# Interface edits in a minibinder against a Vibrio DUF3293 protein

The target is a DUF3293 domain-containing protein from Vibrio.

Target sequence: MEISDELWRAYSDPYFRFEREVDYQRFAIVTAWNPASVWLSKLDNDKRNQHLAKEISHTCYCHVQVGNKDFSWIESSFAIPISPKQAIFIGRKYGQNTIYYIEGDQLFLLSCLAKQNRLSLGNWRRRCR

Starting binder sequence: VRTVEEVVRAIEREFEGDQAARFVAAVRRRADEVRRASDGRRTRASLPVEDGGRPYIIELDLN

Structure prediction before any mutation:
Amino acid sequence: MEISDELWRAYSDPYFRFEREVDYQRFAIVTAWNPASVWLSKLDNDKRNQHLAKEISHTCYCHVQVGNKDFSWIESSFAIPISPKQAIFIGRKYGQNTIYYIEGDQLFLLSCLAKQNRLSLGNWRRRCR
Amino acid sequence: VRTVEEVVRAIEREFEGDQAARFVAAVRRRADEVRRASDGRRTRASLPVEDGGRPYIIELDLN
Repeated sequence: MEISDELWRAYSDPYFRFEREVDYQRFAIVTAWNPASVWLSKLDNDKRNQHLAKEISHTCYCHVQVGNKDFSWIESSFAIPISPKQAIFIGRKYGQNTIYYIEGDQLFLLSCLAKQNRLSLGNWRRRCR
Repeated sequence: VRTVEEVVRAIEREFEGDQAARFVAAVRRRADEVRRASDGRRTRASLPVEDGGRPYIIELDLN
């Protein structure tokens, strides 16, 4: 499976709205919504996120909305202080093409597909709203 | 994978007004295009849709 150029460009311009401030040095942003960008109803997406939330319930996490610049679209997501390897495993399990990873100040777009790609997106705090 | 009518009902539940009408029309048009192009042999179609600047894929069962 390959990520289309159109999807990759869209994933490369995320904005974040955290439910509260986070003080994690290393964390992932993952979701179970819209696997592989295939649109599902809000009901189905929320059920998928309930399953993901149960799976990560043994660790700290924070709710975060991931969207475009004006948040005209939004995906409900989780910020989770786990390793990149664990984050990719979760992303693959929930059928995601990509996940986001923060290391210090740097934001990365990570592919979950067999050919692993990584793209630096700069300082994650500049994308917070 | 959802049938055309299941997708239409989901769009009507989750969108309103002109946006819902445009999405429904796009879904029906895509299903008709694939059926015509394949002479009814294909059972699935994909419709790329942009919603708020992010592309989504709507998958359709044409049966």

All structures and changes in binding described here are predicted, and none is measured.

## Y56->W

Binder Y56, in strand 2, rests against target N34. The tryptophan mutant scores far above the starting design and becomes the parent sequence. W56 keeps that contact and adds target S37, W39 and W73, probably because the larger ring fills the site more completely. Nearby, a backbone hydrogen bond from binder G52 to target N68 gives way to one from binder G53 to target W73.

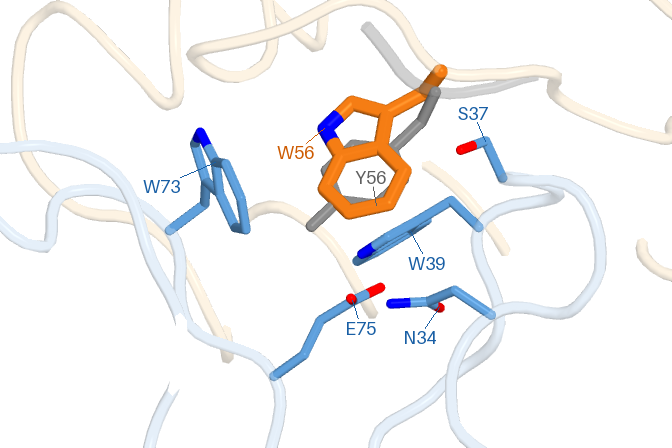
Y56->W, with the old side chain in gray, the new one in orange and target N34, S37, W39, W73 and E75 in blue. Each close-up shows one of several predicted models, with close polar atoms joined by dashes; the discussion ignores those that don't recur across predictions.

## F15->Y

F15 lies in a binder loop, against target W39. The edit is predicted to be helpful and is carried forward. Y15 meets the same residue, while binder W56 loses contact with target W73. The added hydroxyl may offer a polar interaction, but the contacts at this stage do not explain the gain.

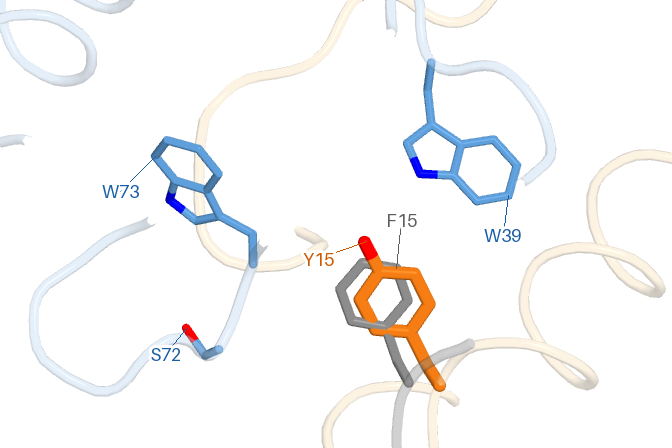
F15->Y with target W39, S72 and W73.

## A10->L, T43->M, D51->F and E59->Q

Binder A10 in helix 1 touches target W39, and binder E59 in strand 2 touches target V38. Loop residue T43 and strand 1 residue D51 have no stable target partner. Together, the edits are expected to help greatly, and all enter the parent sequence.

L10 spans target W39 and S41, F51 meets target S72, Q59 stays on target V38, and M43 remains unengaged. The backbone of binder G52 now hydrogen bonds to target N68 and W73. Added nonpolar surface and reduced negative charge could both contribute, although no single edit can be credited.

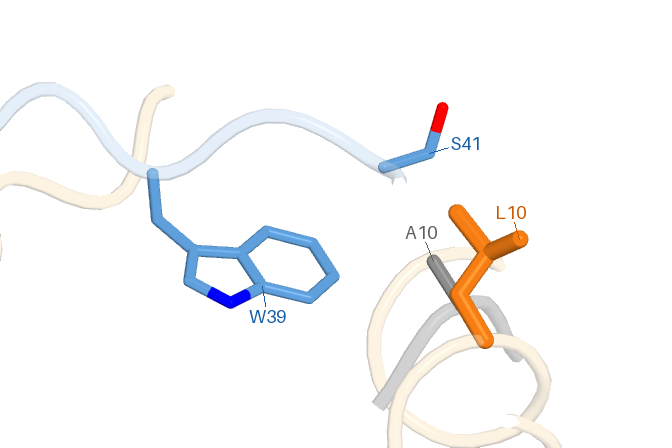
A10->L with target W39 and S41.

## E14->D

In binder helix 1, E14 contacts target S41 and K42 and hydrogen bonds to the K42 backbone. Shortening it is predicted to be harmless but brings no gain, so E14 stays. D14 loses target S41 but keeps both interactions with K42, which may be the more important partner.

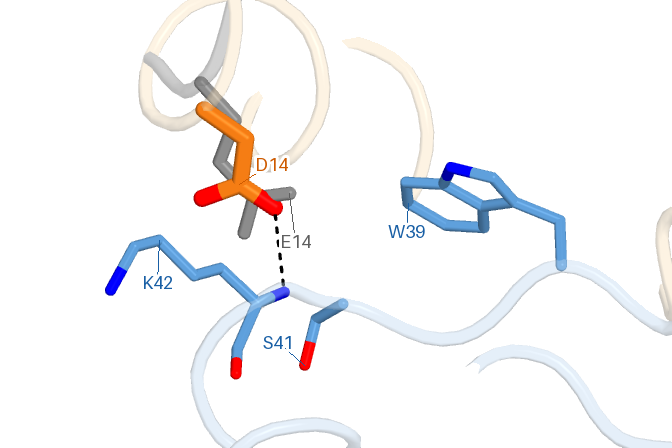
E14->D with target W39, S41 and K42.

## S46->R

S46, in binder strand 1, makes no lasting contact with the target. The mutant scores about level with the parent sequence and is set aside. R46 only grazes target V38, suggesting that the position is too peripheral to matter much.

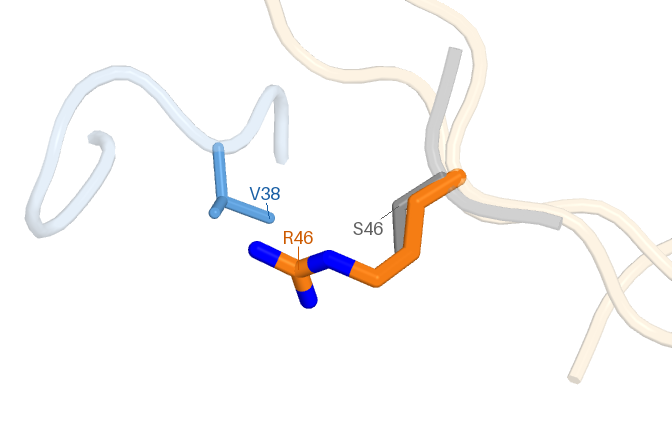
S46->R with target V38.

## E16->P, Q19->D, S46->R and E50->S

Binder Q19 in helix 2 touches target S72, and binder E50 in strand 1 lies near the similarly charged target E6. Neither S46 nor loop residue E16 engages the target. The combination is predicted to be neutral and is not retained. D19 still meets target S72, R46 and S50 brush target V38 and E6 respectively, and P16 finds no partner. The main interface appears little changed.

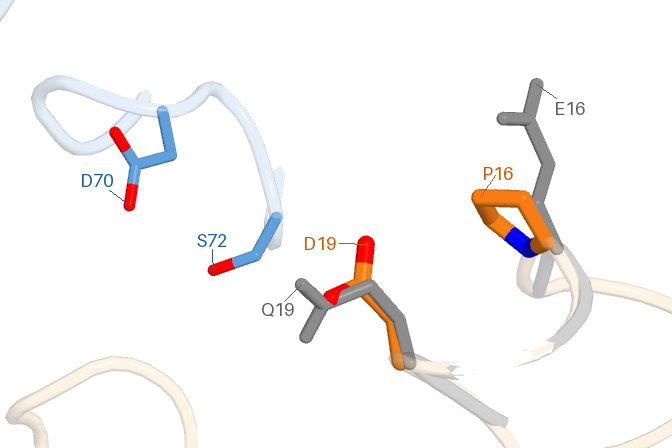
Q19->D and E16->P with target D70 and S72.

## E50->S

This mutant isolates the removal of the binder's negative charge near target E6. It is expected neither to help nor to hurt, and E50 remains. S50 has no stable target contact, so any repulsion it relieves is probably weak.

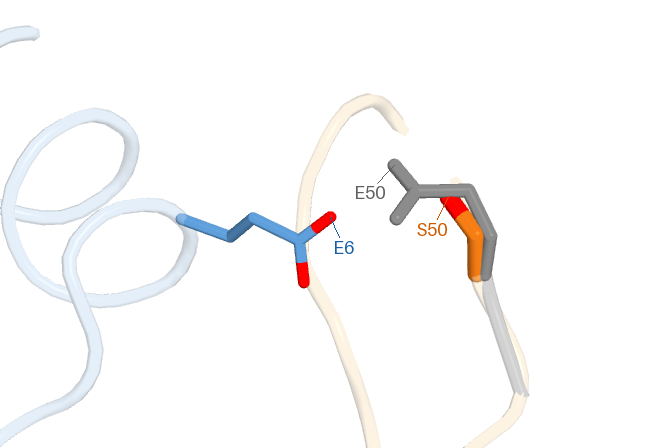
E50->S with target E6.

## L10->I

Binder L10 lies against target W39 and S41. Isoleucine scores about the same, leaving the parent sequence unchanged. I10 keeps both partners, while binder V7 gains contact with target W39 and binder Y15 loses it. Either branched hydrophobic side chain seems to suit this surface.

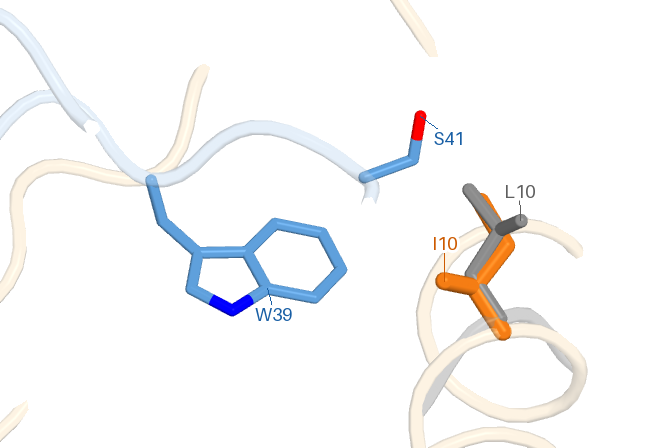
L10->I with target W39 and S41.

## Q19->T

Q19 reaches target S72 from binder helix 2. Threonine is predicted to be harmless, without benefit, and is not adopted. T19 preserves the contact, although binder Y15 and I58 no longer rest on target W39. The position appears to accept several polar side chains.

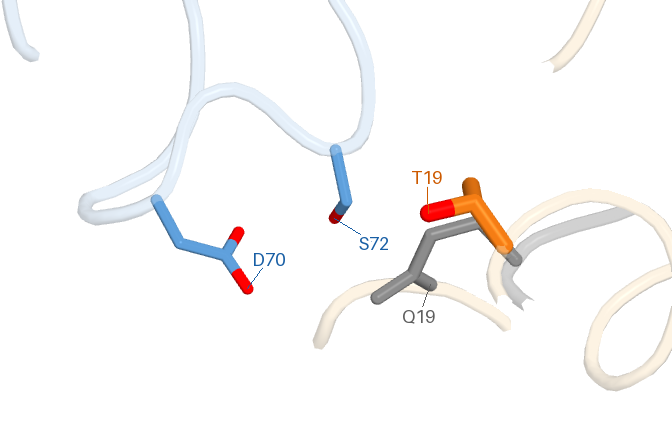
Q19->T with target D70 and S72.

## R54->W

In binder strand 2, R54 lies along target A10 and W73, hydrogen bonds to S37 and forms a salt bridge with E75. The mutant scores far below the parent sequence and is discarded. W54 keeps the packing and hydrogen bond and adds target Y11, but cannot pair with the charge of E75. Binder Y15 also loses its packing and hydrogen bond with target W39. The extra aromatic surface apparently cannot repay these losses.

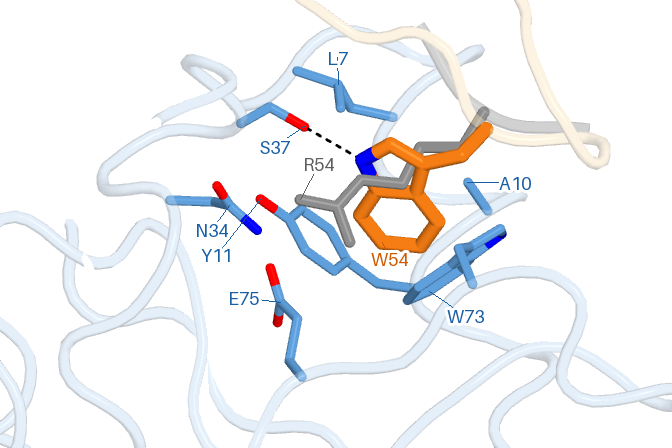
R54->W with target residues including A10, Y11, S37, W73 and E75.

## R54->K

Lysine replaces the same arginine, the partner of target A10, S37, W73 and E75. This edit is predicted to be harmless, though no improvement, and R54 stays. K54 gives up the hydrogen bond to target S37 but keeps the salt bridge and touches target L7, A10 and W73. Compared with tryptophan, this suggests that positive charge matters more here than that hydrogen bond.

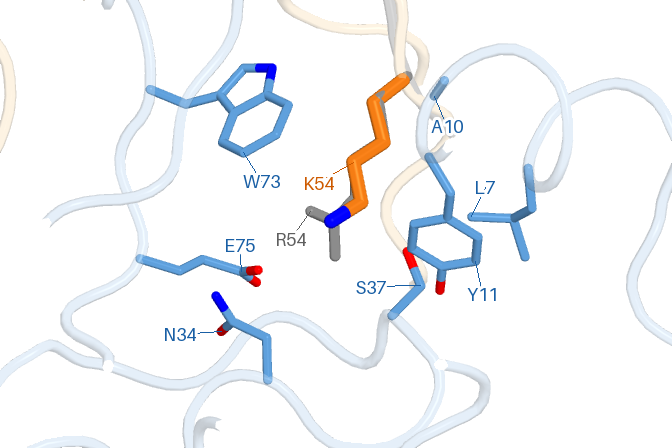
R54->K with target residues including L7, A10, S37, W73 and E75.

## I11->F, E14->W, Q19->K and P55->N

In binder helix 1, I11 touches target W39 and E14 engages target S41 and K42. Binder Q19 meets target S72, while P55 in strand 2 rests on target E6 and L7 and makes a backbone hydrogen bond to S37. These edits are expected to hurt severely, and none is kept.

N55 retains the hydrogen bond but loses the packing, and W14 touches target K42 without bonding to its backbone. F11 and K19 keep their partners, but binder L10 and Y15 lose target W39. Crowding by the new rings and loss of the proline are both plausible causes.

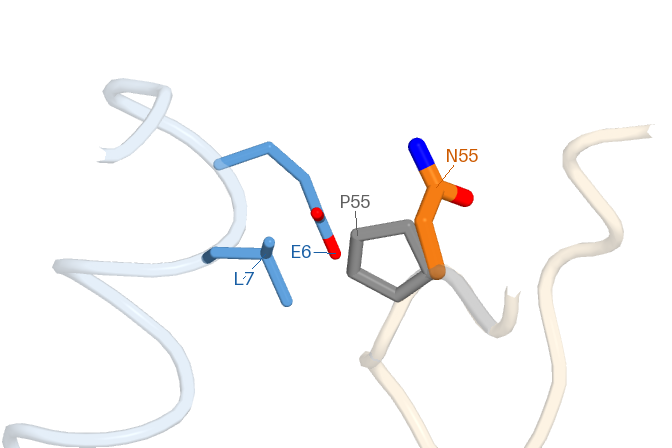
P55->N with target E6 and L7.

## G52->M

The backbone of binder loop residue G52 hydrogen bonds to target N68 and W73. Methionine is predicted to be harmful, so glycine remains. Both bonds disappear, and M52 contacts target S72 in place of binder Q19 and F51. Glycine probably permits a close approach or a backbone shape that methionine does not.

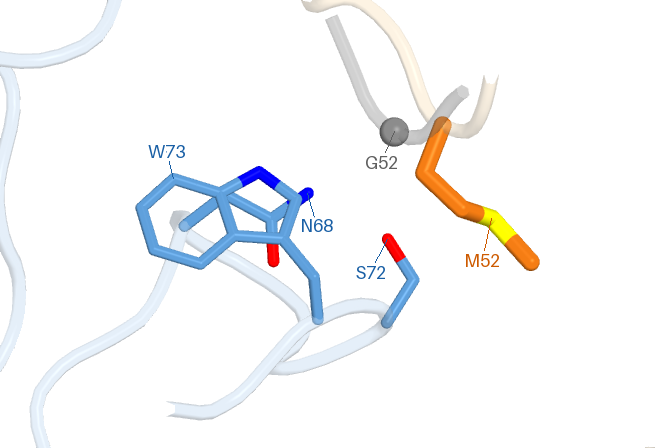
G52->M with target N68, S72 and W73.

## R2->K

R2, in the binder's N-terminal loop, forms a salt bridge with target D44. The mutant scores on a par with the parent sequence and is not carried forward. K2 scarcely reaches D44, which implies that this bridge contributes little.

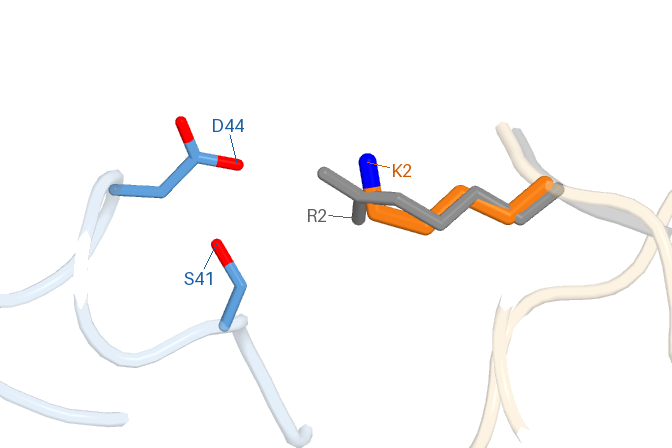
R2->K with target S41 and D44.

## L10->E, A37->E, W56->Y and Q59->E

Binder L10 contacts target W39 and S41, binder W56 contacts target N34, W39 and W73, and binder Q59 contacts target V38. A37, in binder helix 2, has no stable partner. The set is predicted to be very harmful and is dropped.

Y56 retains only target W39, which binder Y15 no longer engages. E10 and E59 keep their neighbors, and E37 gains none. The result fits the earlier advantage of W56, but placing a charge against target W39 may also be costly.

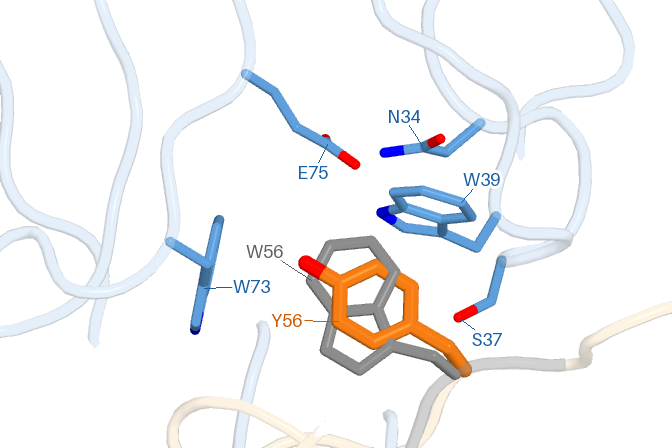
W56->Y with target N34, S37, W39, W73 and E75.

## F23->Y, F51->Y, P55->R and I57->V

Binder F23 in helix 2 touches target W39, F51 touches target S72, and P55 engages target E6, L7 and S37. In strand 2, binder I57 lies against target V38 and pairs backbone to backbone with S37 and W39. The mutant scores far below the parent sequence and is rejected. No reliable bound arrangement emerges, so contacts cannot explain the result. P55 is also replaced in another strongly harmful combination, but its effect is not isolated.

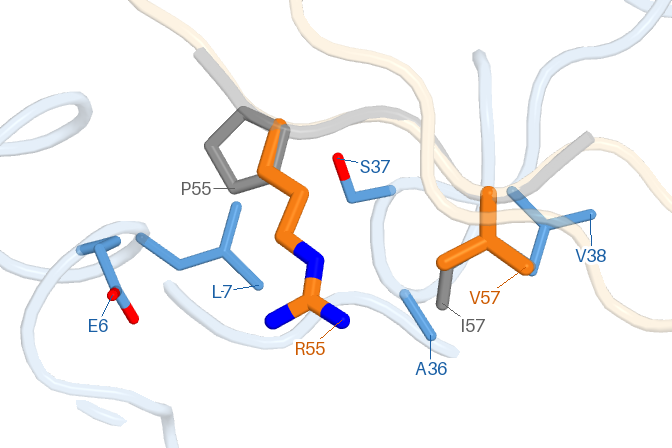
I57->V and P55->R with target E6, L7, A36, S37 and V38.

## E50->A

Binder E50 places its carboxylate near that of target E6. Alanine is expected to make little difference and is not kept. A50 makes only glancing contact with E6, and binder I57 gains packing with target S37. As with serine, removing the charge seems to relieve little strain.

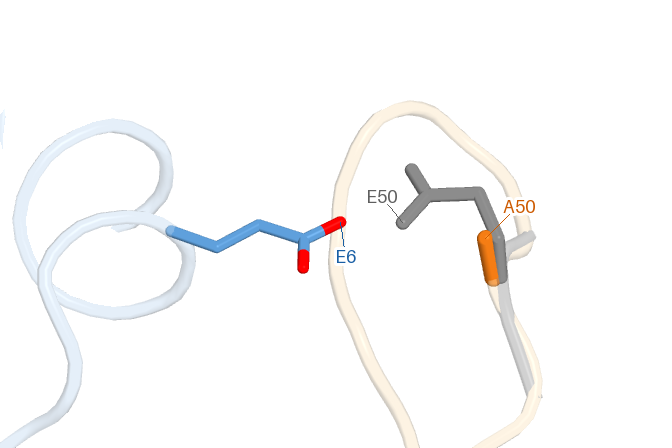
E50->A with target E6.

## Final design and target preferences

The best design carries A10->L, F15->Y, T43->M, D51->F, Y56->W and E59->Q. It scores far above the starting design, and its interface is predicted with confidence.

Final binder sequence: VRTVEEVVRLIEREYEGDQAARFVAAVRRRADEVRRASDGRRMRASLPVEFGGRPWIIQLDLN

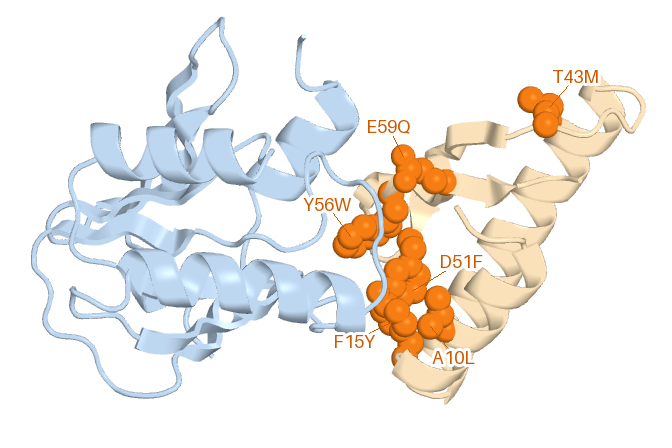
The final complex, with the target in pale blue, the binder in pale orange and side chains that differ from the start as orange spheres.

The predictions favor a binder that pairs strand 2, through I57, with the backbone of target S37 and W39, and surrounds the W39 ring with hydrophobic and aromatic side chains. Binder L10, I11, Y15, F23, W56 and I58 supply these. Single edits support tryptophan over tyrosine at 56, tyrosine over phenylalanine at 15, and either leucine or isoleucine at 10. They also favor arginine or lysine at 54, facing target E75, and glycine at 52, beside target N68 and W73.

Binder positions 2, 19, 46 and 50 tolerate the single edits tried, as position 14 tolerates aspartate, without predicted gain. The changes to avoid are an uncharged aromatic at 54 and bulk at 52. Evidence from combined edits alone also argues against replacing P55, placing an acid at 10, or adding large rings at 11 and 14.